A binder for this site on the DUF1330 domain-containing protein from Pseudomonadota faced a problem of mixed chemistry. Methionine, leucine and isoleucine side chains, which favor burial, lay across helices and strands beside lysines, glutamates and other polar groups, which need water or a polar partner.

Target sequence: MYVMLTQKLSKGFKSWKAMAEANADKIKGFNGKILYAGSHAEDDNSMVVIMHYESKEGLMAFKNDEELTKARQEAGALTETTVLTILSDDALMDFPS

The starting design was a 63-residue minibinder with three helices: QPSPKLIKLLQGILASMMNDPNLSPAKRKAAKKALKKLTEKEEQGEVDEEDEEAAFRFILKFF

The two are predicted to dock like this:
Amino acid sequence: MYVMLTQKLSKGFKSWKAMAEANADKIKGFNGKILYAGSHAEDDNSMVVIMHYESKEGLMAFKNDEELTKARQEAGALTETTVLTILSDDALMDFPS
Amino acid sequence: QPSPKLIKLLQGILASMMNDPNLSPAKRKAAKKALKKLTEKEEQGEVDEEDEEAAFRFILKFF
Repeated sequence: MYVMLTQKLSKGFKSWKAMAEANADKIKGFNGKILYAGSHAEDDNSMVVIMHYESKEGLMAFKNDEELTKARQEAGALTETTVLTILSDDALMDFPS
Repeated sequence: QPSPKLIKLLQGILASMMNDPNLSPAKRKAAKKALKKLTEKEEQGEVDEEDEEAAFRFILKFF
């Protein structure tokens, strides 16, 4: 399932990006993949992430992981500002390729 | 049919939310109520896919 996450940051996108890269093995372990992550061009503290998880279990395991939650918060993720939206399975990506 | 693995994860997340100082008192109270409902249905052997989806949707709303 495709998932859009929007979130406010306190330390800018570079800090969040470094945290995500450092936790790649955990994301893979939840059967997750980041398809896009970036900040607003006019606000480096407004982030958008598009993800894919193979199951609801993987997404909930991501949410429930205390170590990853602490890492995200330390990197500046304001987790209370998260808005998560389930996207349709019918998607157009990397087009035209 | 509901997934026992997913039900356990949903319960763990709801328990964390009810104790999360970054959530409002209203959201913490709602998480506590959702956890109690889901756990009572599980203990009675009455949890179904509708209960699973409701807990999942609640968590997504207050993610």

Every gain, loss and unchanged result described here was a computational estimate, as was every structure. Each step was compared with the reference, the best design up to that point, and all edits were made in the binder.

## Step 1: K5->N

The edit K5->N, in helix 1, left the modelled interaction about as strong as before. Lysine had rested against target E57, whereas the shorter, neutral asparagine hardly reached it. Despite their opposite charges, the original pair apparently contributed little. The starting design remained the reference.

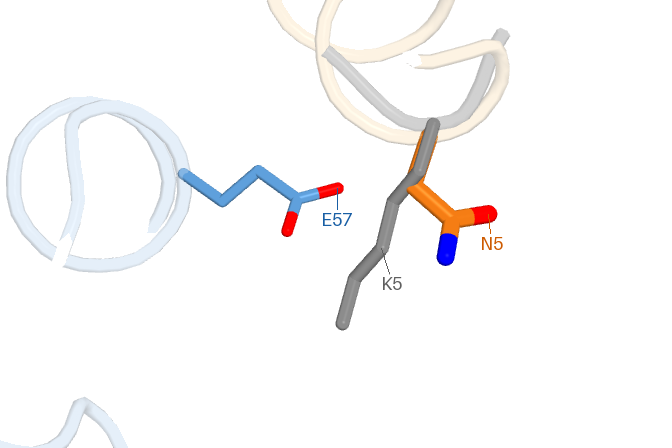
K5->N beside target E57, with the old side chain gray, the new one orange and target residues blue. Each close-up shows one of several predicted models, with close polar atoms joined by dashes; only those that persist from model to model count as bonds in the text.

## Step 2: L10->F

With L10->F in helix 1, the modelled interaction became weaker. Leucine had lain against target M60, and the variant could not be placed on the target with confidence. Both side chains are nonpolar, so the bulk or shape of the ring was the likely difficulty.

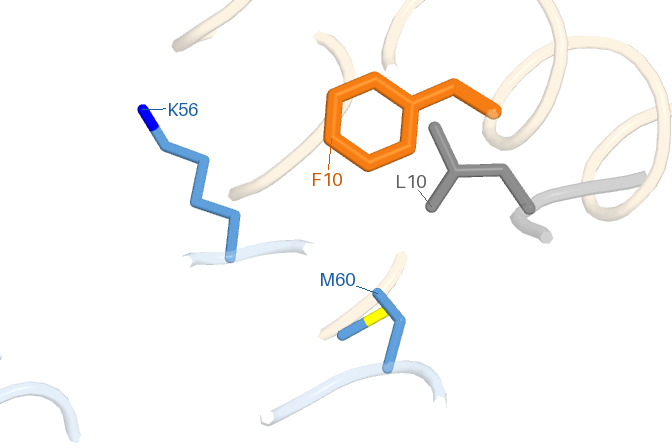
L10->F with target K56 and M60.

## Step 3: L6->V

Shortening a helix 1 side chain by L6->V weakened the modelled interaction. Leucine had touched target K56, E57 and M60; with valine, no reliable binding arrangement emerged. Valine has less reach and branches next to the backbone, which suits helices less well, and either feature could have mattered.

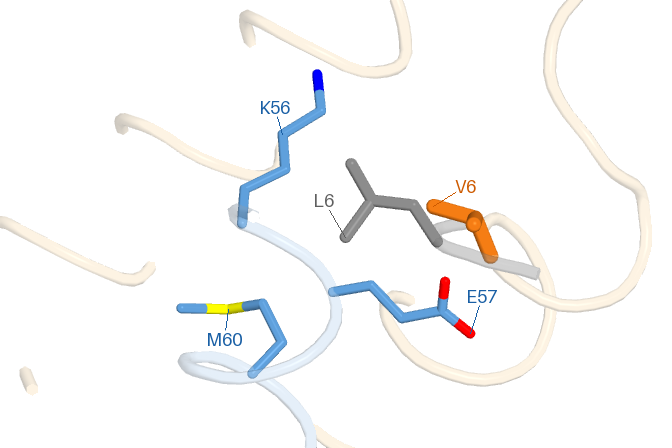
L6->V with target K56, E57 and M60.

## Step 4: F56->E

After F56->E in helix 3, the modelled interaction was much weaker. The ring had covered target K56, L59 and M60, and the variant had no dependable placement. Glutamate might in principle pair with the lysine, but it probably could not replace a broad nonpolar surface against leucine and methionine.

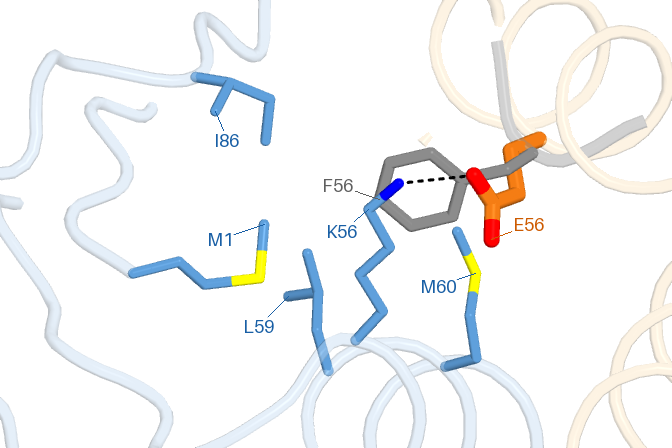
F56->E among target M1, K56, L59, M60 and I86.

## Step 5: G12->Q/I13->A/I59->S

Together, G12->Q/I13->A/I59->S made the modelled interaction stronger. In helix 1, binder I13 had contacted target M60, K63 and N64; the smaller alanine kept the K63 contact and formed a backbone hydrogen bond with N64. Binder Q12, like the glycine before it, only grazed target N64. In helix 3, binder position 59 exchanged its contact with target M60 for a backbone hydrogen bond with K63.

Elsewhere, binder L9 left target A61 and gained a backbone hydrogen bond with N64, binder F56 reached target I86, and a backbone hydrogen bond to target K63 passed from binder F63 to binder F62. Smaller side chains may have let the helices settle differently, although no single edit could be credited. All three were carried into the new reference.

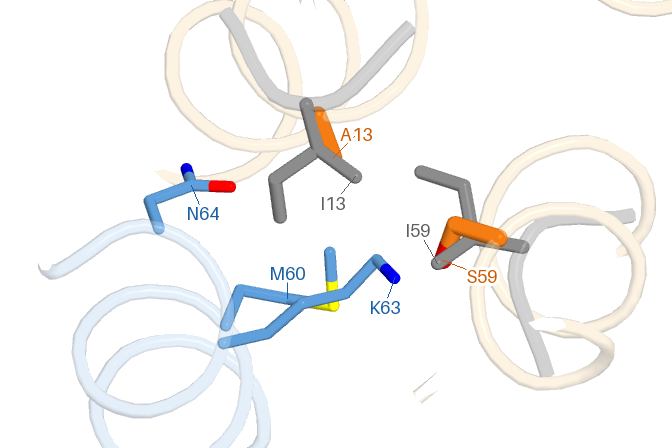
I13->A and I59->S with target M60, K63 and N64.

## Step 6: L9->D

The modelled interaction weakened sharply with L9->D in helix 1. Aspartate retained the backbone hydrogen bond with target N64 but lost leucine's contacts with target E57 and M60. New contacts from binder Q12 to target N64 and binder N22 to target E80 did not compensate. The likely costs were lost nonpolar coverage and a negative charge near a glutamate.

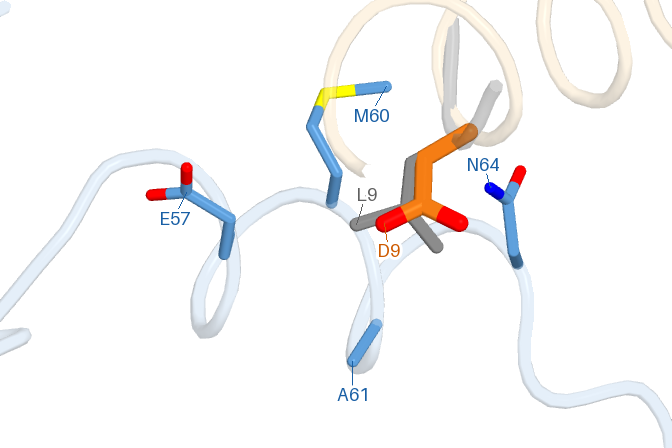
L9->D with target E57, M60, A61 and N64.

## Step 7: L6->E/A13->N/F56->I

The combination L6->E/A13->N/F56->I gave a far weaker modelled interaction, and the binder's position became uncertain. It put a charge where binder L6 had met target K56, E57 and M60, enlarged the alanine beside target K63 and N64, and removed the ring spanning target M1, K56, L59, M60 and I86. Any of these could have contributed.

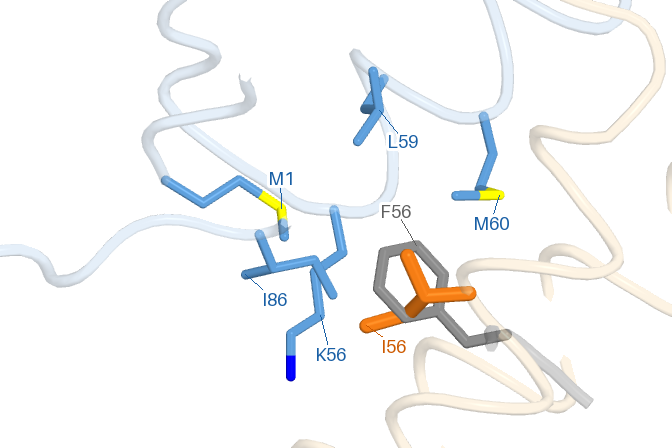
F56->I with target M1, K56, L59, M60 and I86.

## Step 8: S3->R

In the loop before helix 1, S3->R made the modelled interaction weaker. Serine's hydrogen bond with target E57 became a salt bridge, but arginine also brought its positive charge close to target K56, and binder L6 lost touch with target M60. Repulsion from the neighboring lysine plausibly outweighed the new ion pair.

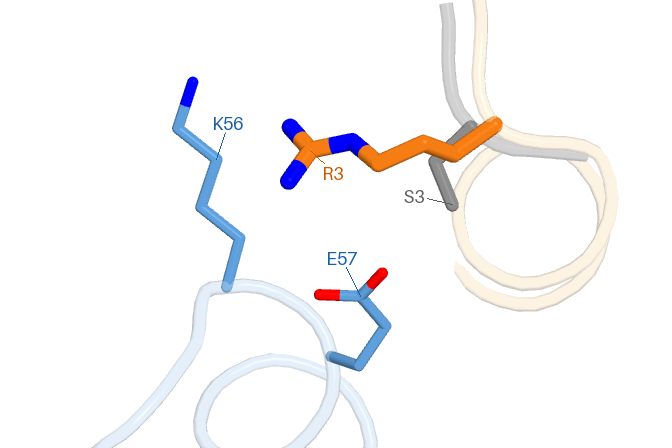
S3->R with target K56 and E57.

## Step 9: L9->M/A13->I/S59->L

A much weaker modelled interaction followed L9->M/A13->I/S59->L. All three new side chains touched target M60, yet the backbone hydrogen bonds from binder positions 9 and 13 to target N64, and from position 59 to target K63, disappeared. Binder L6 also parted from target M60. This partly reversed step 5, suggesting that added bulk held the backbones apart, though the edits were not tested separately.

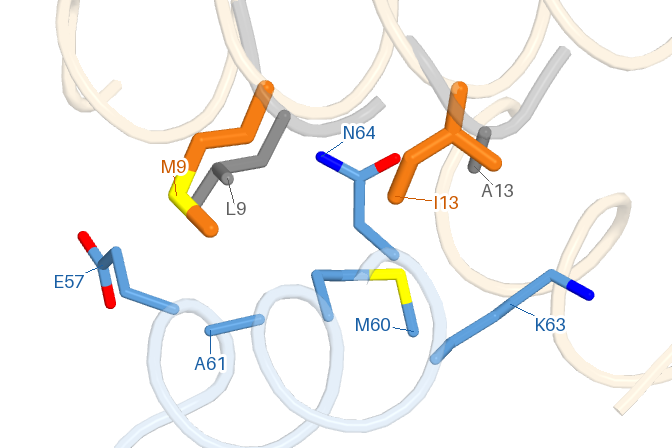
L9->M and A13->I with target E57, M60, A61, K63 and N64.

## Step 10: L6->F

Introducing a ring by L6->F greatly weakened the modelled interaction. Phenylalanine met target K56, E57 and M60 as leucine had, and binder M17 gained contact with target K63. However, target E57 lost both its hydrogen bond with binder S3 and its contact with binder K5. The ring may have pushed the start of helix 1 out of position.

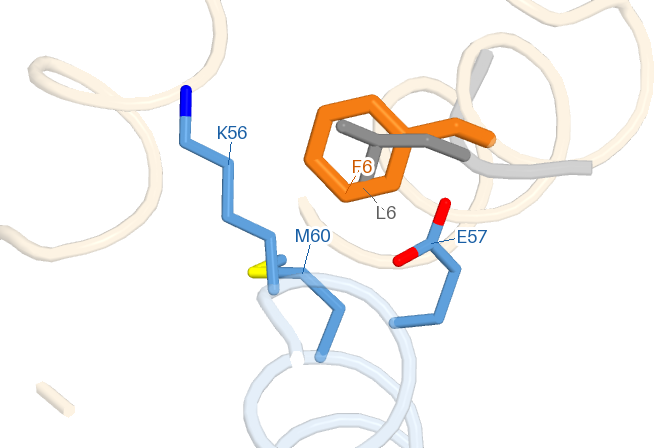
L6->F with target K56, E57 and M60.

## Step 11: M17->S

With M17->S in helix 1, the modelled interaction grew stronger. Both old and new residues made only glancing contact with target K63. Binder F63 gained target M60 and left T82, binder L6 left target M60, and binder S59 lost its backbone hydrogen bond with target K63. These shifts did not readily explain the gain. The edit was kept in the new reference.

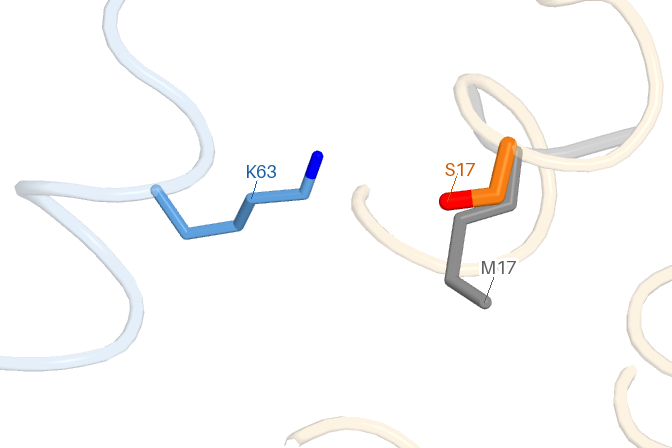
M17->S beside target K63.

## Step 12: L6->K

The edit L6->K left the modelled interaction far weaker. Leucine in the reference lay against target K56 and E57, while the lysine variant yielded no trustworthy arrangement. Repulsion from target K56 was possible, but the losses with valine and phenylalanine suggested a broader preference for leucine's size and shape.

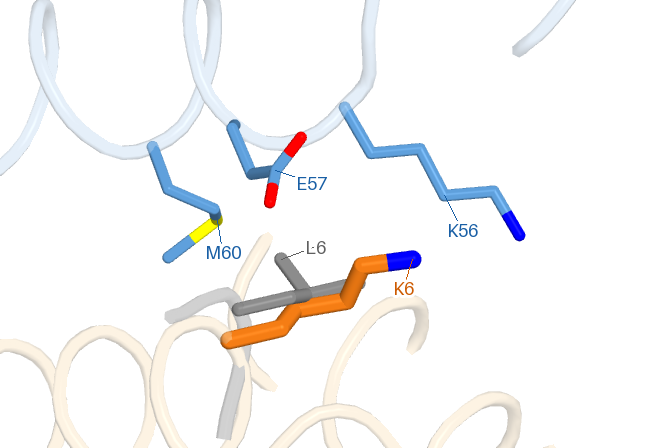
L6->K with target K56, E57 and M60.

## Step 13: A34->G

In helix 2, A34->G strengthened the modelled interaction. Neither residue made lasting contact with the target, so the contacts offered no explanation. Glycine usually makes a helix more flexible, and an indirect effect on the binder's shape was conceivable. This variant became the reference.

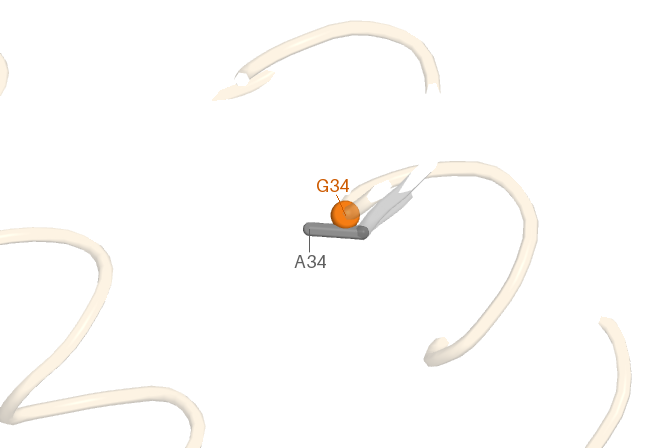
A34->G, with no target residue near enough to draw.

## Step 14: L60->H

The modelled interaction became much weaker with L60->H in helix 3. Leucine had sat against L84 and I86 on a target strand, and the variant could not be positioned reliably. A polar imidazole ring was probably a poor partner for these hydrocarbon side chains.

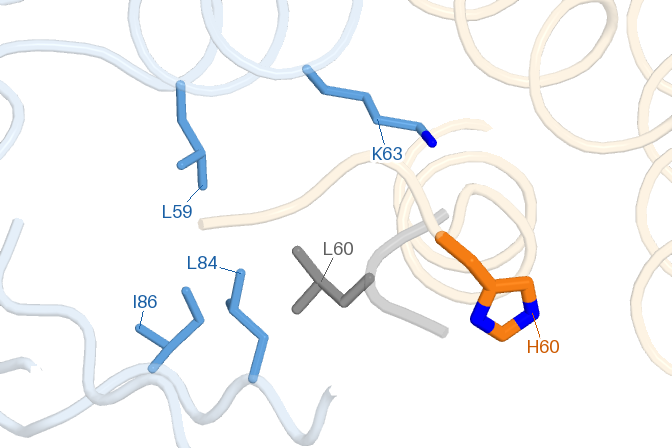
L60->H laid onto the earlier design's pose, with target L59, K63, L84 and I86.

## Step 15: N22->Y/S24->R/F56->Q

Combining N22->Y/S24->R/F56->Q weakened the modelled interaction severely and left the binding geometry in doubt. In the loop after helix 1, binder N22 had hydrogen-bonded to target Q73, and binder S24 to target E80. The third edit replaced the ring against target M1, K56, L59, M60 and I86 with an amide. The result agreed with earlier losses of that ring, but the bulkier loop residues might also have been responsible.

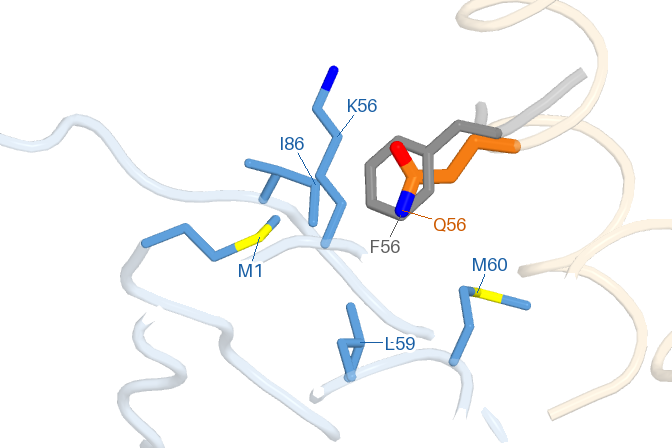
F56->Q with target M1, K56, L59, M60 and I86.

## Step 16: A26->K

Adding a charge to helix 2 by A26->K made little difference to the modelled interaction. Neither alanine nor lysine engaged the target steadily, consistent with a position outside the interface. The edit was not kept.

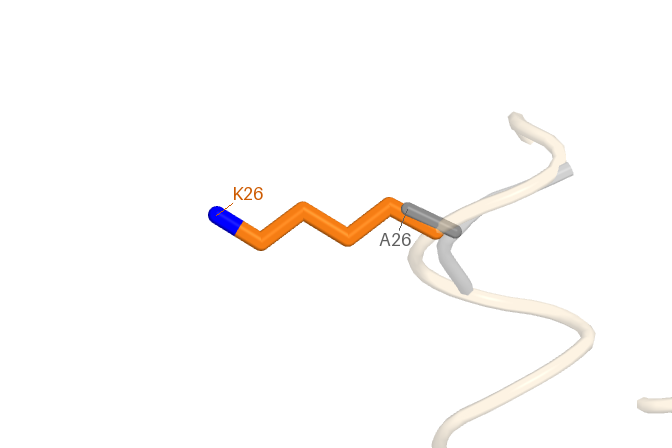
A26->K, with no target residue close enough to show.

## Step 17: K5->E

Reversing a charge by K5->E left the modelled interaction essentially unchanged. Glutamate rested against target E57 as lysine had, despite bringing like charges together. Along with step 1, this suggested that charge mattered little here, perhaps because water screened it. The reference kept its lysine.

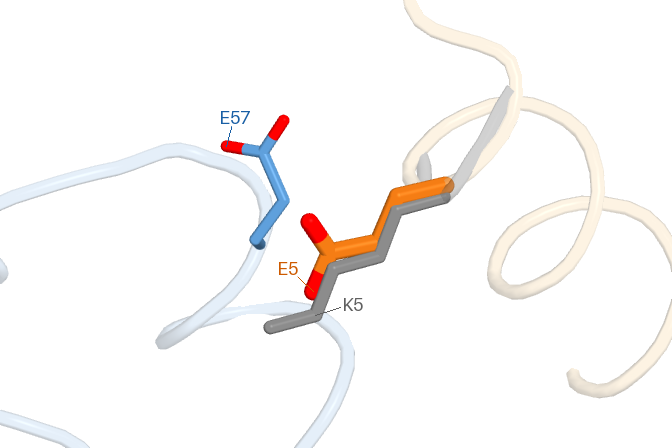
K5->E beside target E57.

## What the predictions favored

The best design was the reference from step 13, carrying G12->Q/I13->A/M17->S/A34->G/I59->S. Its modelled interaction was much stronger than that of the starting design, and its interface was predicted with confidence.

Final sequence: QPSPKLIKLLQQALASSMNDPNLSPAKRKAAKKGLKKLTEKEEQGEVDEEDEEAAFRFSLKFF

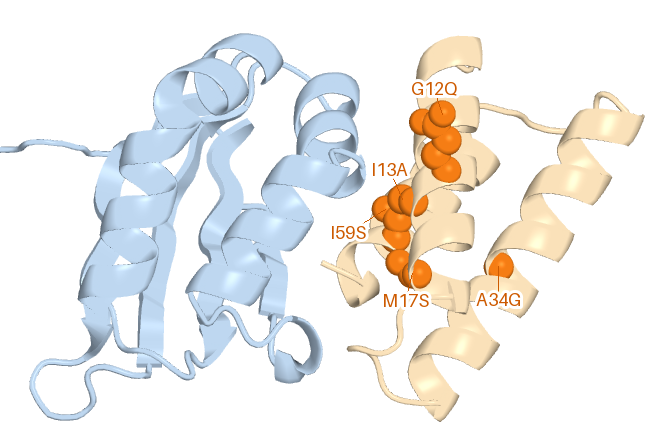
The final complex, with the target pale blue, the binder pale orange and side chains that differ from the start as orange spheres.

The predictions favored a closely fitted nonpolar center over target L59, M60, L84 and I86. On the binder, this meant an aromatic ring at position 56 and leucines at 6, 9, 10 and 60. Binder F63 also covered this patch but was never varied. Every variant that altered those leucines or binder F56 had weaker predicted binding, even when the replacement was nonpolar.

Around that center, the predictions favored small binder residues near target K63 and N64: alanine at 13 and serine at 59, both tested only in combinations, and serine at 17. In the final model, binder L9, Q12 and A13 hydrogen-bonded with target N64, and binder S17 and F62 with target K63. Further polar links joined binder S3 to target E57, binder E53 to target K56, binder N22 to target Q73, and binder S24 and K27 to target E80. Binder positions 5 and 26 tolerated the edits tried, and glycine was favored at 34 for no evident reason.

The changes to avoid, by these predictions, were charged or polar groups in the nonpolar center, rings at binder positions 6 and 10, added bulk across positions 9, 13 and 59 together, and an arginine at position 3 that paired with target E57 while approaching target K56.